# Variants of a minibinder against an Aquitalea HutD family protein

The target was a HutD family protein from Aquitalea.

Target sequence: MHTLSARNYLTTPWKNGGGTTRQILISPPDATLDNFDYRISMASVASDGPFSQFAGVDRQLLLLDGQGLLLQRGDGSHSLLDRDSQPLAFAGEEPIHSQLQDGAVTDFNIMTRRERFRQQVESFQLCGQHQLQSRDDVLLVVLAAGNALTIQREDGRRCTLQTQDALLLETGTNLTICSTEQARIIVVRLNRHGPA

Starting binder sequence: SLEEEALRILKENGMLREYRELMDLQERTKSRAEALRFVKRVAKGLSPEVENAFLTIEFEFFKRLAIAQGKWKANDQ

This is the structural model for those sequences.
Amino acid sequence: MHTLSARNYLTTPWKNGGGTTRQILISPPDATLDNFDYRISMASVASDGPFSQFAGVDRQLLLLDGQGLLLQRGDGSHSLLDRDSQPLAFAGEEPIHSQLQDGAVTDFNIMTRRERFRQQVESFQLCGQHQLQSRDDVLLVVLAAGNALTIQREDGRRCTLQTQDALLLETGTNLTICSTEQARIIVVRLNRHGPA
Amino acid sequence: SLEEEALRILKENGMLREYRELMDLQERTKSRAEALRFVKRVAKGLSPEVENAFLTIEFEFFKRLAIAQGKWKANDQ
């Protein structure tokens, strides 16, 4: 069990000035954008433009803040992503163009190496208690919005996440998460498949 | 091109008046919000294919505008 504090996320302004990326997690820890097994990040997006393409990568995208993104998909269809949308899944090779609907947005991006990992991503509102089981190779719990999230393991240990902090867990424990006010929670589950 | 295909679809569906209205609105206002509201209004109750054709017209107009202004920038996450 490892707490990831948002103040420590690696923050990289884009060279083109169109946004900023905050990396929550990358594996292996010394991986680059060309060779990671999985990468989880947030981005502040302040411009319209094409997505970078990532060969052999599966992606899911959520909107955390802002009015919305209109995405032109590779087949010419359009998807509107707003704060209430479910995670949008797409191949990293897909040529996607995006258009801000009204001002900058903050998104949440999950990338996995297609031949090595599968991902399940959910986002939900929480006020009260919720049970989670750590049954996956990687479980990441993110407080995407809200002031505090209390997390208690079945062995009685606890921690508290602040806004945009995350808790990283490996398999084999049950958790109770609790918020006294409305909070938005993202749960990312990663499982290895195929040759290591 | 996607825009040429979108226009073909709008012609086939009798939507050329609405297409011209959208183009005039976009040229006059240069407002994404107004263009999108127009698309939602005129495409209400129509097929997803027709709605997507209008979205293509809106998207391609503002893409050209962003490129001309030097504001079309790769999402470098």

Every structure and binding effect described here was predicted by computation, and none was measured.

## Helix 4 and the C-terminal tail

The first mutant changed L to A at position 2, in binder helix 1, and F to N at position 59, in helix 4. L2 had rested on target G76, and F59 had packed against target strand residues L70, Q72, H78, H97, S98 and Q99. The binder bearing both changes was predicted to engage the target far less tightly than the starting design. It could not be placed reliably on the target. Trading a broad aromatic ring for a small polar amide probably removed important packing, although the shorter side chain at position 2 may have contributed.

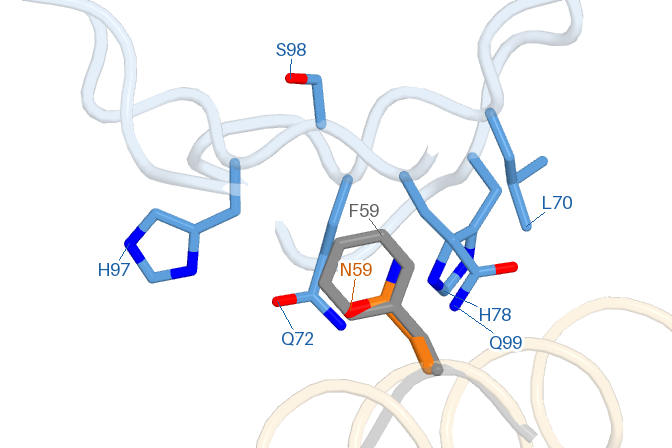
F to N at position 59, laid onto the starting design's pose, with the old side chain in gray, the new one in orange and target L70, Q72, H78, H97, S98 and Q99 in blue. Throughout, dashed lines are the polar contacts of just the one model drawn; the text goes by what most predictions agree on, which may be fewer bonds.

The next mutant altered the binder's tail, with K to M at position 71 and A to L at position 74. K71 had only grazed target S47 and D48, and the A74 backbone had hydrogen-bonded to target N16. The prediction was a probable impairment, and a large one. Again no dependable bound arrangement emerged. Hydrophobic side chains may have suited these polar target loops poorly, but neither change was tested alone.

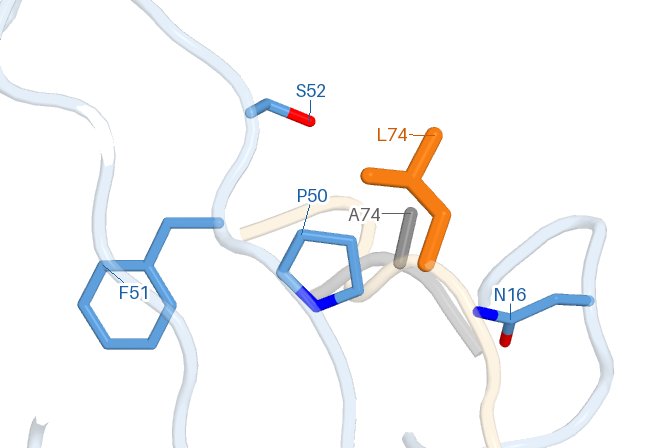
A to L at position 74, beside target N16, P50, F51 and S52.

T to Q at position 56, in helix 4, was then paired with K to R at position 71. T56 had made marginal contact with target G76 and H78, as K71 had with target S47 and D48. For modelled binding, the pair was very harmful, and the starting design remained the best so far. Q56 hydrogen-bonded to target Q72 and lay against H78, while R71 formed a salt bridge with target D48. Binder E60 lost its own hydrogen bond to target Q72, perhaps through competition with Q56, but other bonds appeared elsewhere. The contacts did not explain so large a decline.

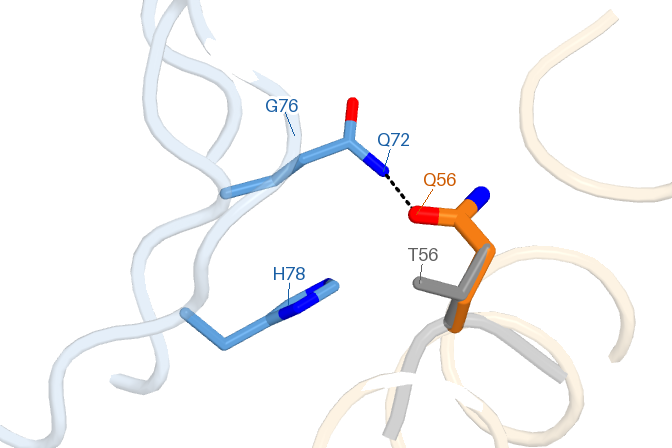
T to Q at position 56, beside target Q72, G76 and H78.

## The tail and the target loop around W14

Another mutant combined A to P at position 33, in helix 3, with D to E at position 76, in the tail. A33 had made no lasting target contact, while D76 had leaned on target W14 and bonded to it through the binder backbone. With these changes the binder ended up with better predicted binding, and both were carried forward. P33 packed against target D102. E76 stayed on W14 and hydrogen-bonded to the backbone of target K15, and binder Q77 gained bonds to target S41. Proline may have added packing and stiffened its helix, and glutamate offered a longer reach, but their contributions could not be separated.

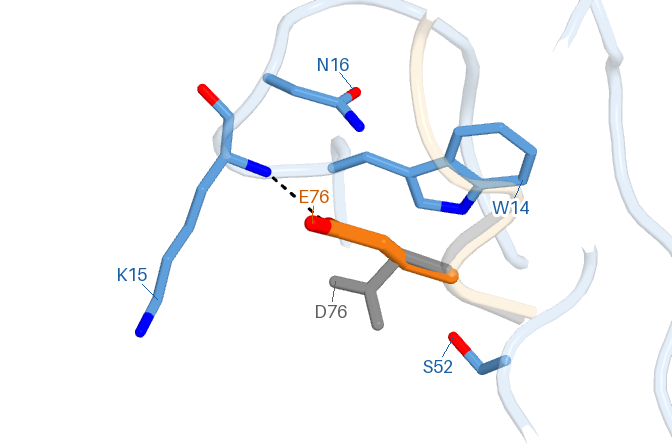
D to E at position 76, beside target W14, K15, N16 and S52.

On that background, K to E at position 73 was made together with E to Q at position 76. K73 had touched target N16 and S47, bonded to the N16 backbone and paired backbone to backbone with target D48; E76 had contacted target W14 and K15. This mutant was expected to hold the target less tightly than the best design so far, and it was dropped. E73 kept the packing and the D48 pairing but lost the bond to N16. Q76 bonded to the backbones of target K15 and N16, and binder Q77 lost its bond to the target S41 backbone. A carboxylate near target D48 may have been unfavorable, as may the loss of charge at position 76.

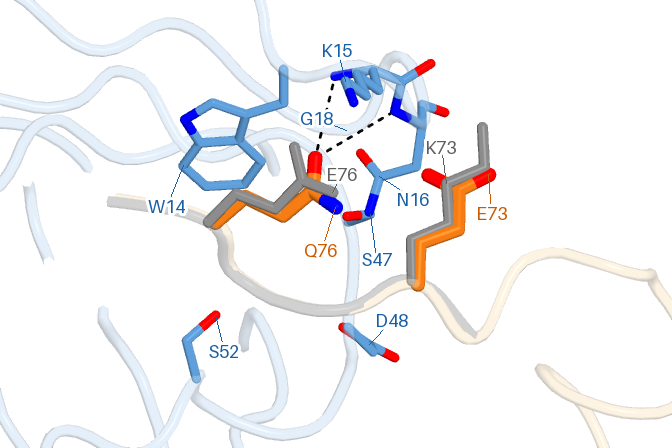
K to E at position 73 and E to Q at position 76, among target residues including W14, K15, N16, S47 and D48.

The following mutant carried E to L at position 58, in helix 4, and A to E at position 74. E58 had brushed target L70, Q99 and Q101, and A74 had offered only its backbone bond to target N16. The computed result was a probable improvement, making this the best design so far. L58 remained at the fringe of the interface. E74 kept the backbone bond and added packing and a hydrogen bond with target S52, while binder E76 gained a bond to N16. A carboxylate is a good partner for serine, but removing the negative charge at position 58 could also have accounted for the gain.

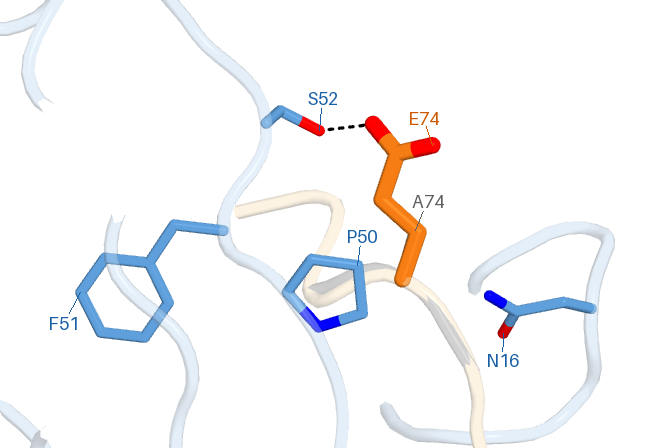
A to E at position 74, beside target N16, P50, F51 and S52.

## Helix 4 against the target strands

F to W at position 59 was tested with A to V at position 66, also in helix 4. F59 had covered its patch of target strands and now also bonded through its backbone to target Q99, while A66 had scarcely reached target D48. For predicted binding, the changes were inconsequential, and neither was kept. W59 covered the same patch plus target L71, and V66 settled against D48. Binder R32 gained a hydrogen bond to target Q99, but binder N52, E60 and Q77 lost bonds to target G76, Q72 and S41, respectively. The site appeared to accept a larger ring, with gains and losses perhaps cancelling.

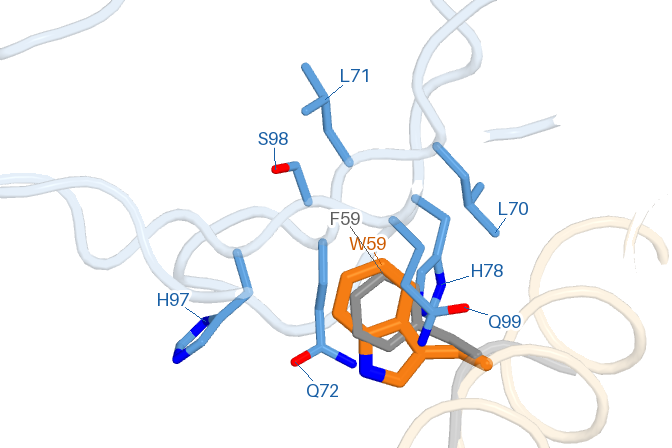
F to W at position 59, beside target L70, L71, Q72, H78, H97, S98 and Q99.

Next came F to Y at position 59 with E to D at position 60. F59 had spanned the target patch that includes L70, H78 and S98, and E60 had hydrogen-bonded to target Q72. As for this pair, the binder ended up binding worse in the model, so the best design so far stood. Y59 gained a hydrogen bond to target H97 but no longer packed against L70 or S98, and D60 made no stable contact. The hydroxyl may have pulled the ring out of place, and aspartate was probably too short to reach Q72. Either could have caused the decline.

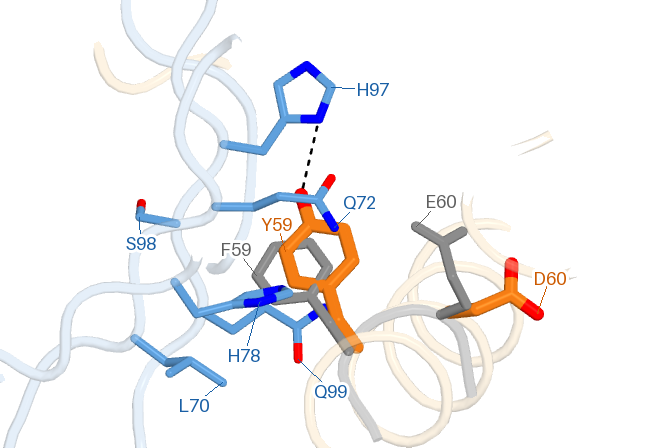
F to Y at position 59 and E to D at position 60, beside target L70, Q72, H78, H97, S98 and Q99.

A single change followed, L to K at position 58, where leucine had only skimmed target L70 and Q99. The binder bearing it was predicted to engage the target more tightly than the best design so far, and the change was carried forward. K58 hydrogen-bonded to target Q99 and Q101, although binder R32 lost its packing against target L100. The long, flexible lysine probably helped by bringing a hydrogen-bond donor to glutamines that a leucine side chain could not bond with.

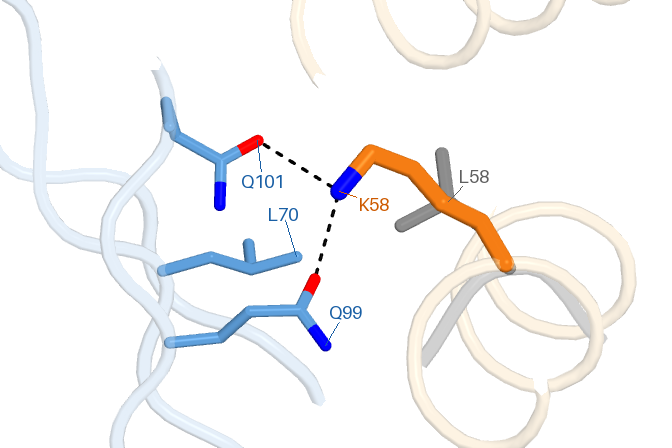
L to K at position 58, beside target L70, Q99 and Q101.

F to L at position 59 was also made alone, replacing the ring that had lain against target L70, Q72, H78, H97, S98 and Q99. The calculation indicated a probable impairment, and phenylalanine was retained. L59 kept the backbone bond to target Q99 but packed only against Q72, and binder E60 lost its bond to that residue. Hydrophobicity alone seemed insufficient here, presumably because leucine lacks the broad, flat face needed to cover the patch.

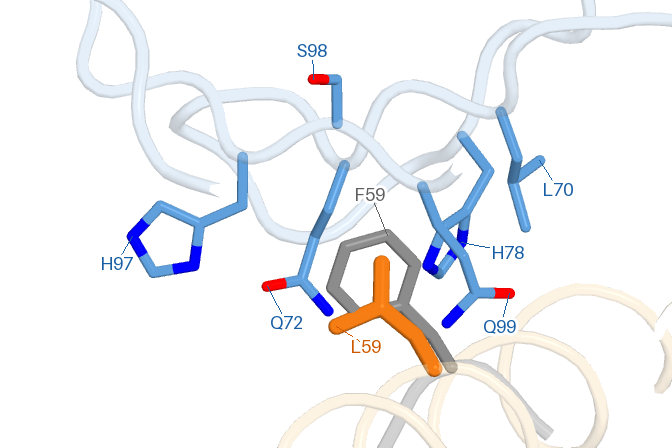
F to L at position 59, beside target L70, Q72, H78, H97, S98 and Q99.

## The target loop from S47 to S52 and the nearby strands

A further mutant joined A to V at position 66 with E to D at position 74. A66 had lightly touched target D48, and E74 had bonded to target N16 and S52. For binding to the target, the pair was computed to be inconsequential and was not adopted. V66 again packed against D48, and binder K63 gained a hydrogen bond to target H97. D74 kept the backbone bond to N16 but lost contact with S52. Either the S52 contact was worth little or the new contacts made up for it.

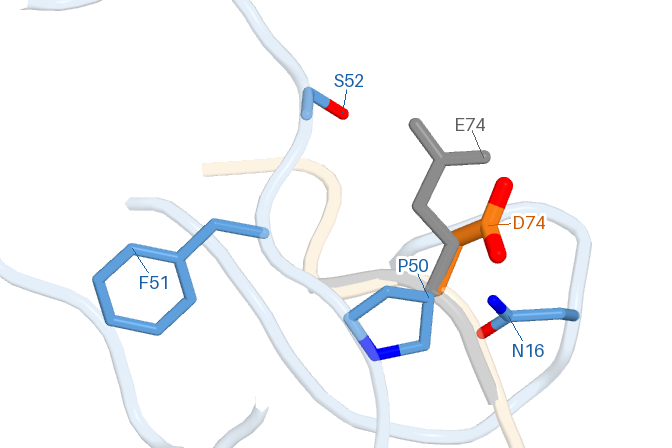
E to D at position 74, beside target N16, P50, F51 and S52.

F to Q at position 59 put an amide where the ring had covered the target strands. With this change the binder ended up with weaker predicted binding, and it was set aside. Q59 packed only against target L70 and Q99, keeping the backbone bond to the latter. Binder K58 and E60 lost their bonds to target Q99 and Q72, respectively, and binder L36 came away from target L80. These losses suggested that the ring both supplied packing and helped to seat its neighbors.

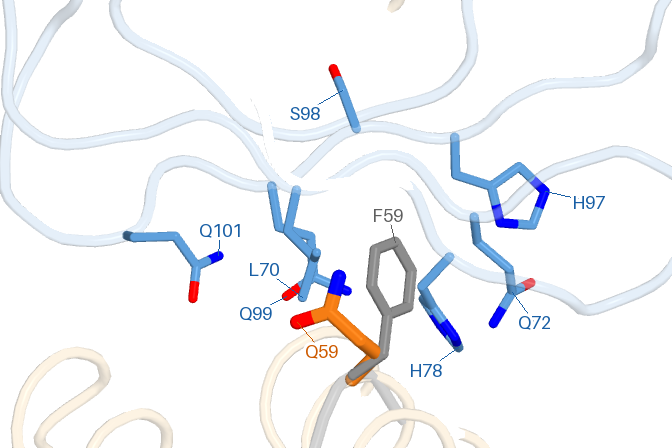
F to Q at position 59, among target residues including L70, Q72, H78, H97 and Q99.

K to R at position 11, in helix 1, was combined with K to A at position 73. K11 had no consistent partner on the target, whereas K73 had contacted target N16, S47 and D48. The mutant was predicted to engage the target about as tightly as the best design so far, which stayed in place. R11 likewise found no partner. A73 lost the S47 contact and the bond to the N16 backbone, but still touched N16 and paired with the D48 backbone. The lysine side chain thus appeared dispensable, so its loss alone was unlikely to explain the earlier result with E73 and Q76.

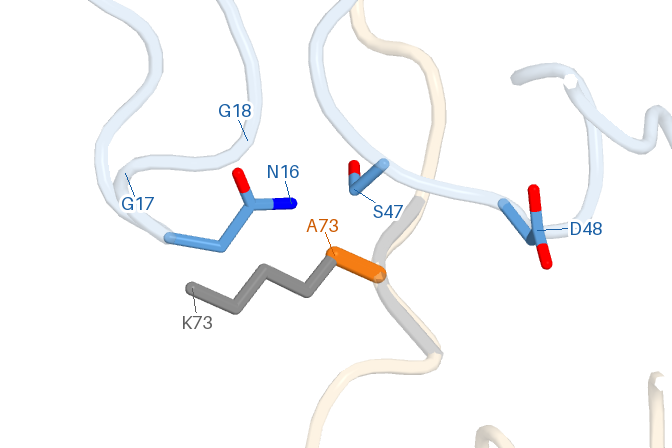
K to A at position 73, beside target N16, G17, G18, S47 and D48.

F to I at position 62 altered a helix 4 residue that had made only glancing contact with target D48 and Q99. In the prediction this was probably a wash, and the change was not kept. I62 packed against Q99, with no contacts altered elsewhere. Unlike position 59, this peripheral site did not seem to need an aromatic ring.

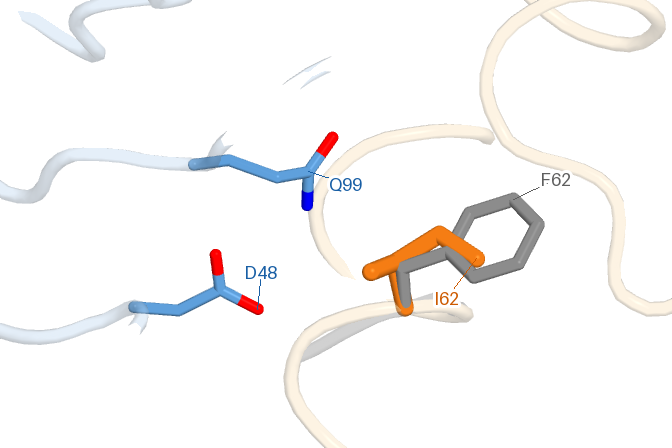
F to I at position 62, beside target D48 and Q99.

In the tail, N to R at position 75 replaced a residue that had packed against target W14 and F51 and formed backbone hydrogen bonds with target P50 and S52. For modelled binding, the change was of little consequence, and asparagine stayed. R75 preserved those contacts and added a salt bridge to target D107, but it also came close to the positive charge of target R59. Neighboring tail residues gained packing, while binder Q77 lost its contacts with target A43, D107 and N109. Charge repulsion and the displacement of Q77 probably offset the salt bridge.

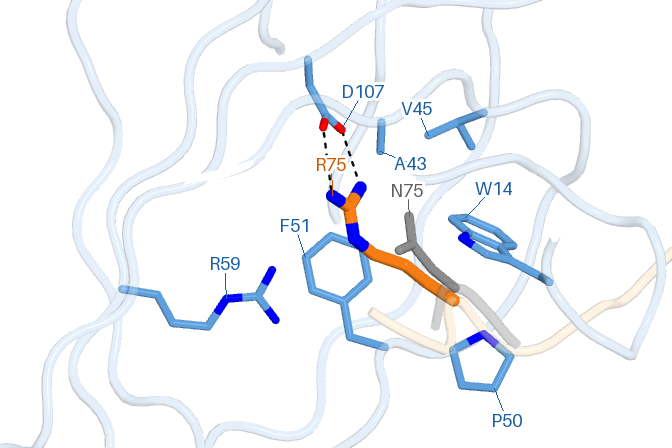
N to R at position 75, among target residues including W14, P50, F51, R59 and D107.

## Helix 1 beside target G76

L to S at position 2 was paired with F to Y at position 59. L2 had lain against target G76, and F59 against the strand patch. Here the binder ended up with far worse predicted binding, and both changes were discarded. S2 held no persistent contact. Y59 packed against target Q72, H97 and Q99 but left L70, H78 and S98, and binder E60 lost its bond to Q72. The decline exceeded that of the earlier tyrosine mutant, hinting that nonpolar packing at position 2 mattered, although neither mutant isolated a single change.

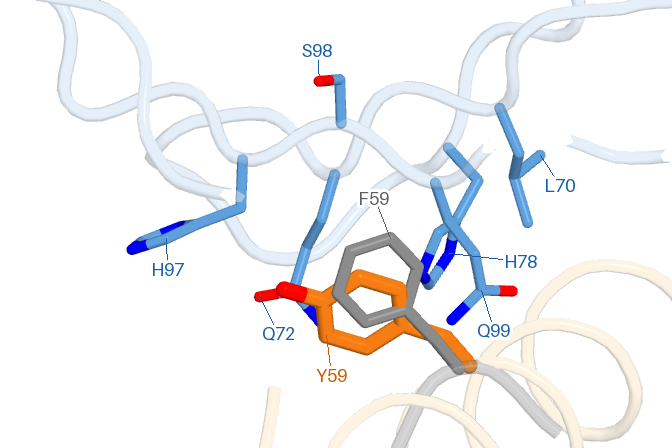
F to Y at position 59, beside target L70, Q72, H78, H97, S98 and Q99.

L to F at position 2 was tested with E to D at position 76. L2 had touched target G76, while binder E76 had rested on target W14 and bonded to N16. The binder bearing these changes was expected to engage the target about as tightly as the best design so far and did not replace it. F2 spread across target Q72, D75 and G76, and D76 exchanged the W14 and N16 contacts for a hydrogen bond to target S52. Both changes may have been neutral, or extra packing in helix 1 may have balanced a loss in the tail.

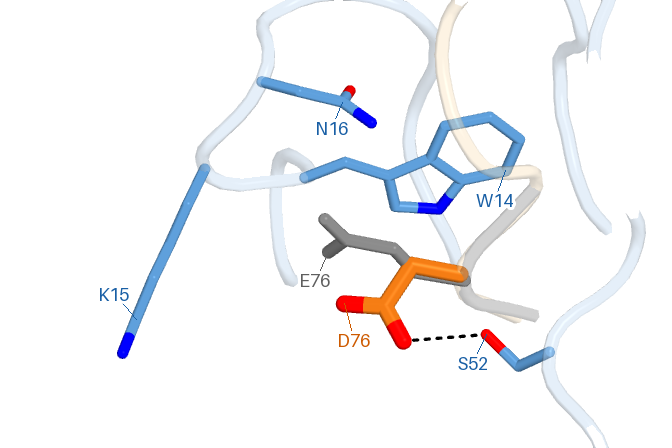
E to D at position 76, beside target W14, K15, N16 and S52.

## The whole interface

The best design overall carried A to P at position 33, E to K at position 58 (by way of leucine), A to E at position 74 and D to E at position 76. It was predicted to bind far better than the starting design, and its interface was modelled with confidence.

Final binder sequence: SLEEEALRILKENGMLREYRELMDLQERTKSRPEALRFVKRVAKGLSPEVENAFLTIKFEFFKRLAIAQGKWKENEQ

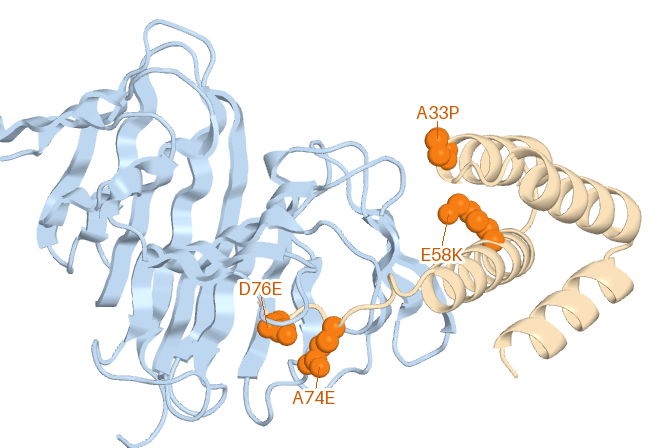
The whole final complex, with the target in pale blue, the binder in pale orange and the side chains that differ from the start as orange spheres.

The predictions favored an aromatic ring at binder position 59, lying across target L70, Q72, H78 and H97 to Q99. Phenylalanine served well and tryptophan appeared tolerable, whereas leucine, glutamine and every mutant containing tyrosine or asparagine there fared worse. Beside it they favored lysine at position 58, donating hydrogen bonds to target Q99 and Q101, the only gain traced to a single change. A large nonpolar residue seemed preferable at position 2. Binder R32, L36, N52, L55, W72 and Q77 also carried the modelled interface but were never varied.

In the tail, the predictions favored keeping the backbone bonds from positions 73 to 75 to target N16, D48, P50 and S52, with some freedom in the side chains. Glutamates at positions 74 and 76 and proline at position 33 belonged to improved mutants, though none was shown to help alone. Combinations to avoid were M71 with L74, Q56 with R71, and E73 with Q76. An added salt bridge or hydrogen bond did not by itself ensure better predicted binding, particularly when existing contacts were lost along the way.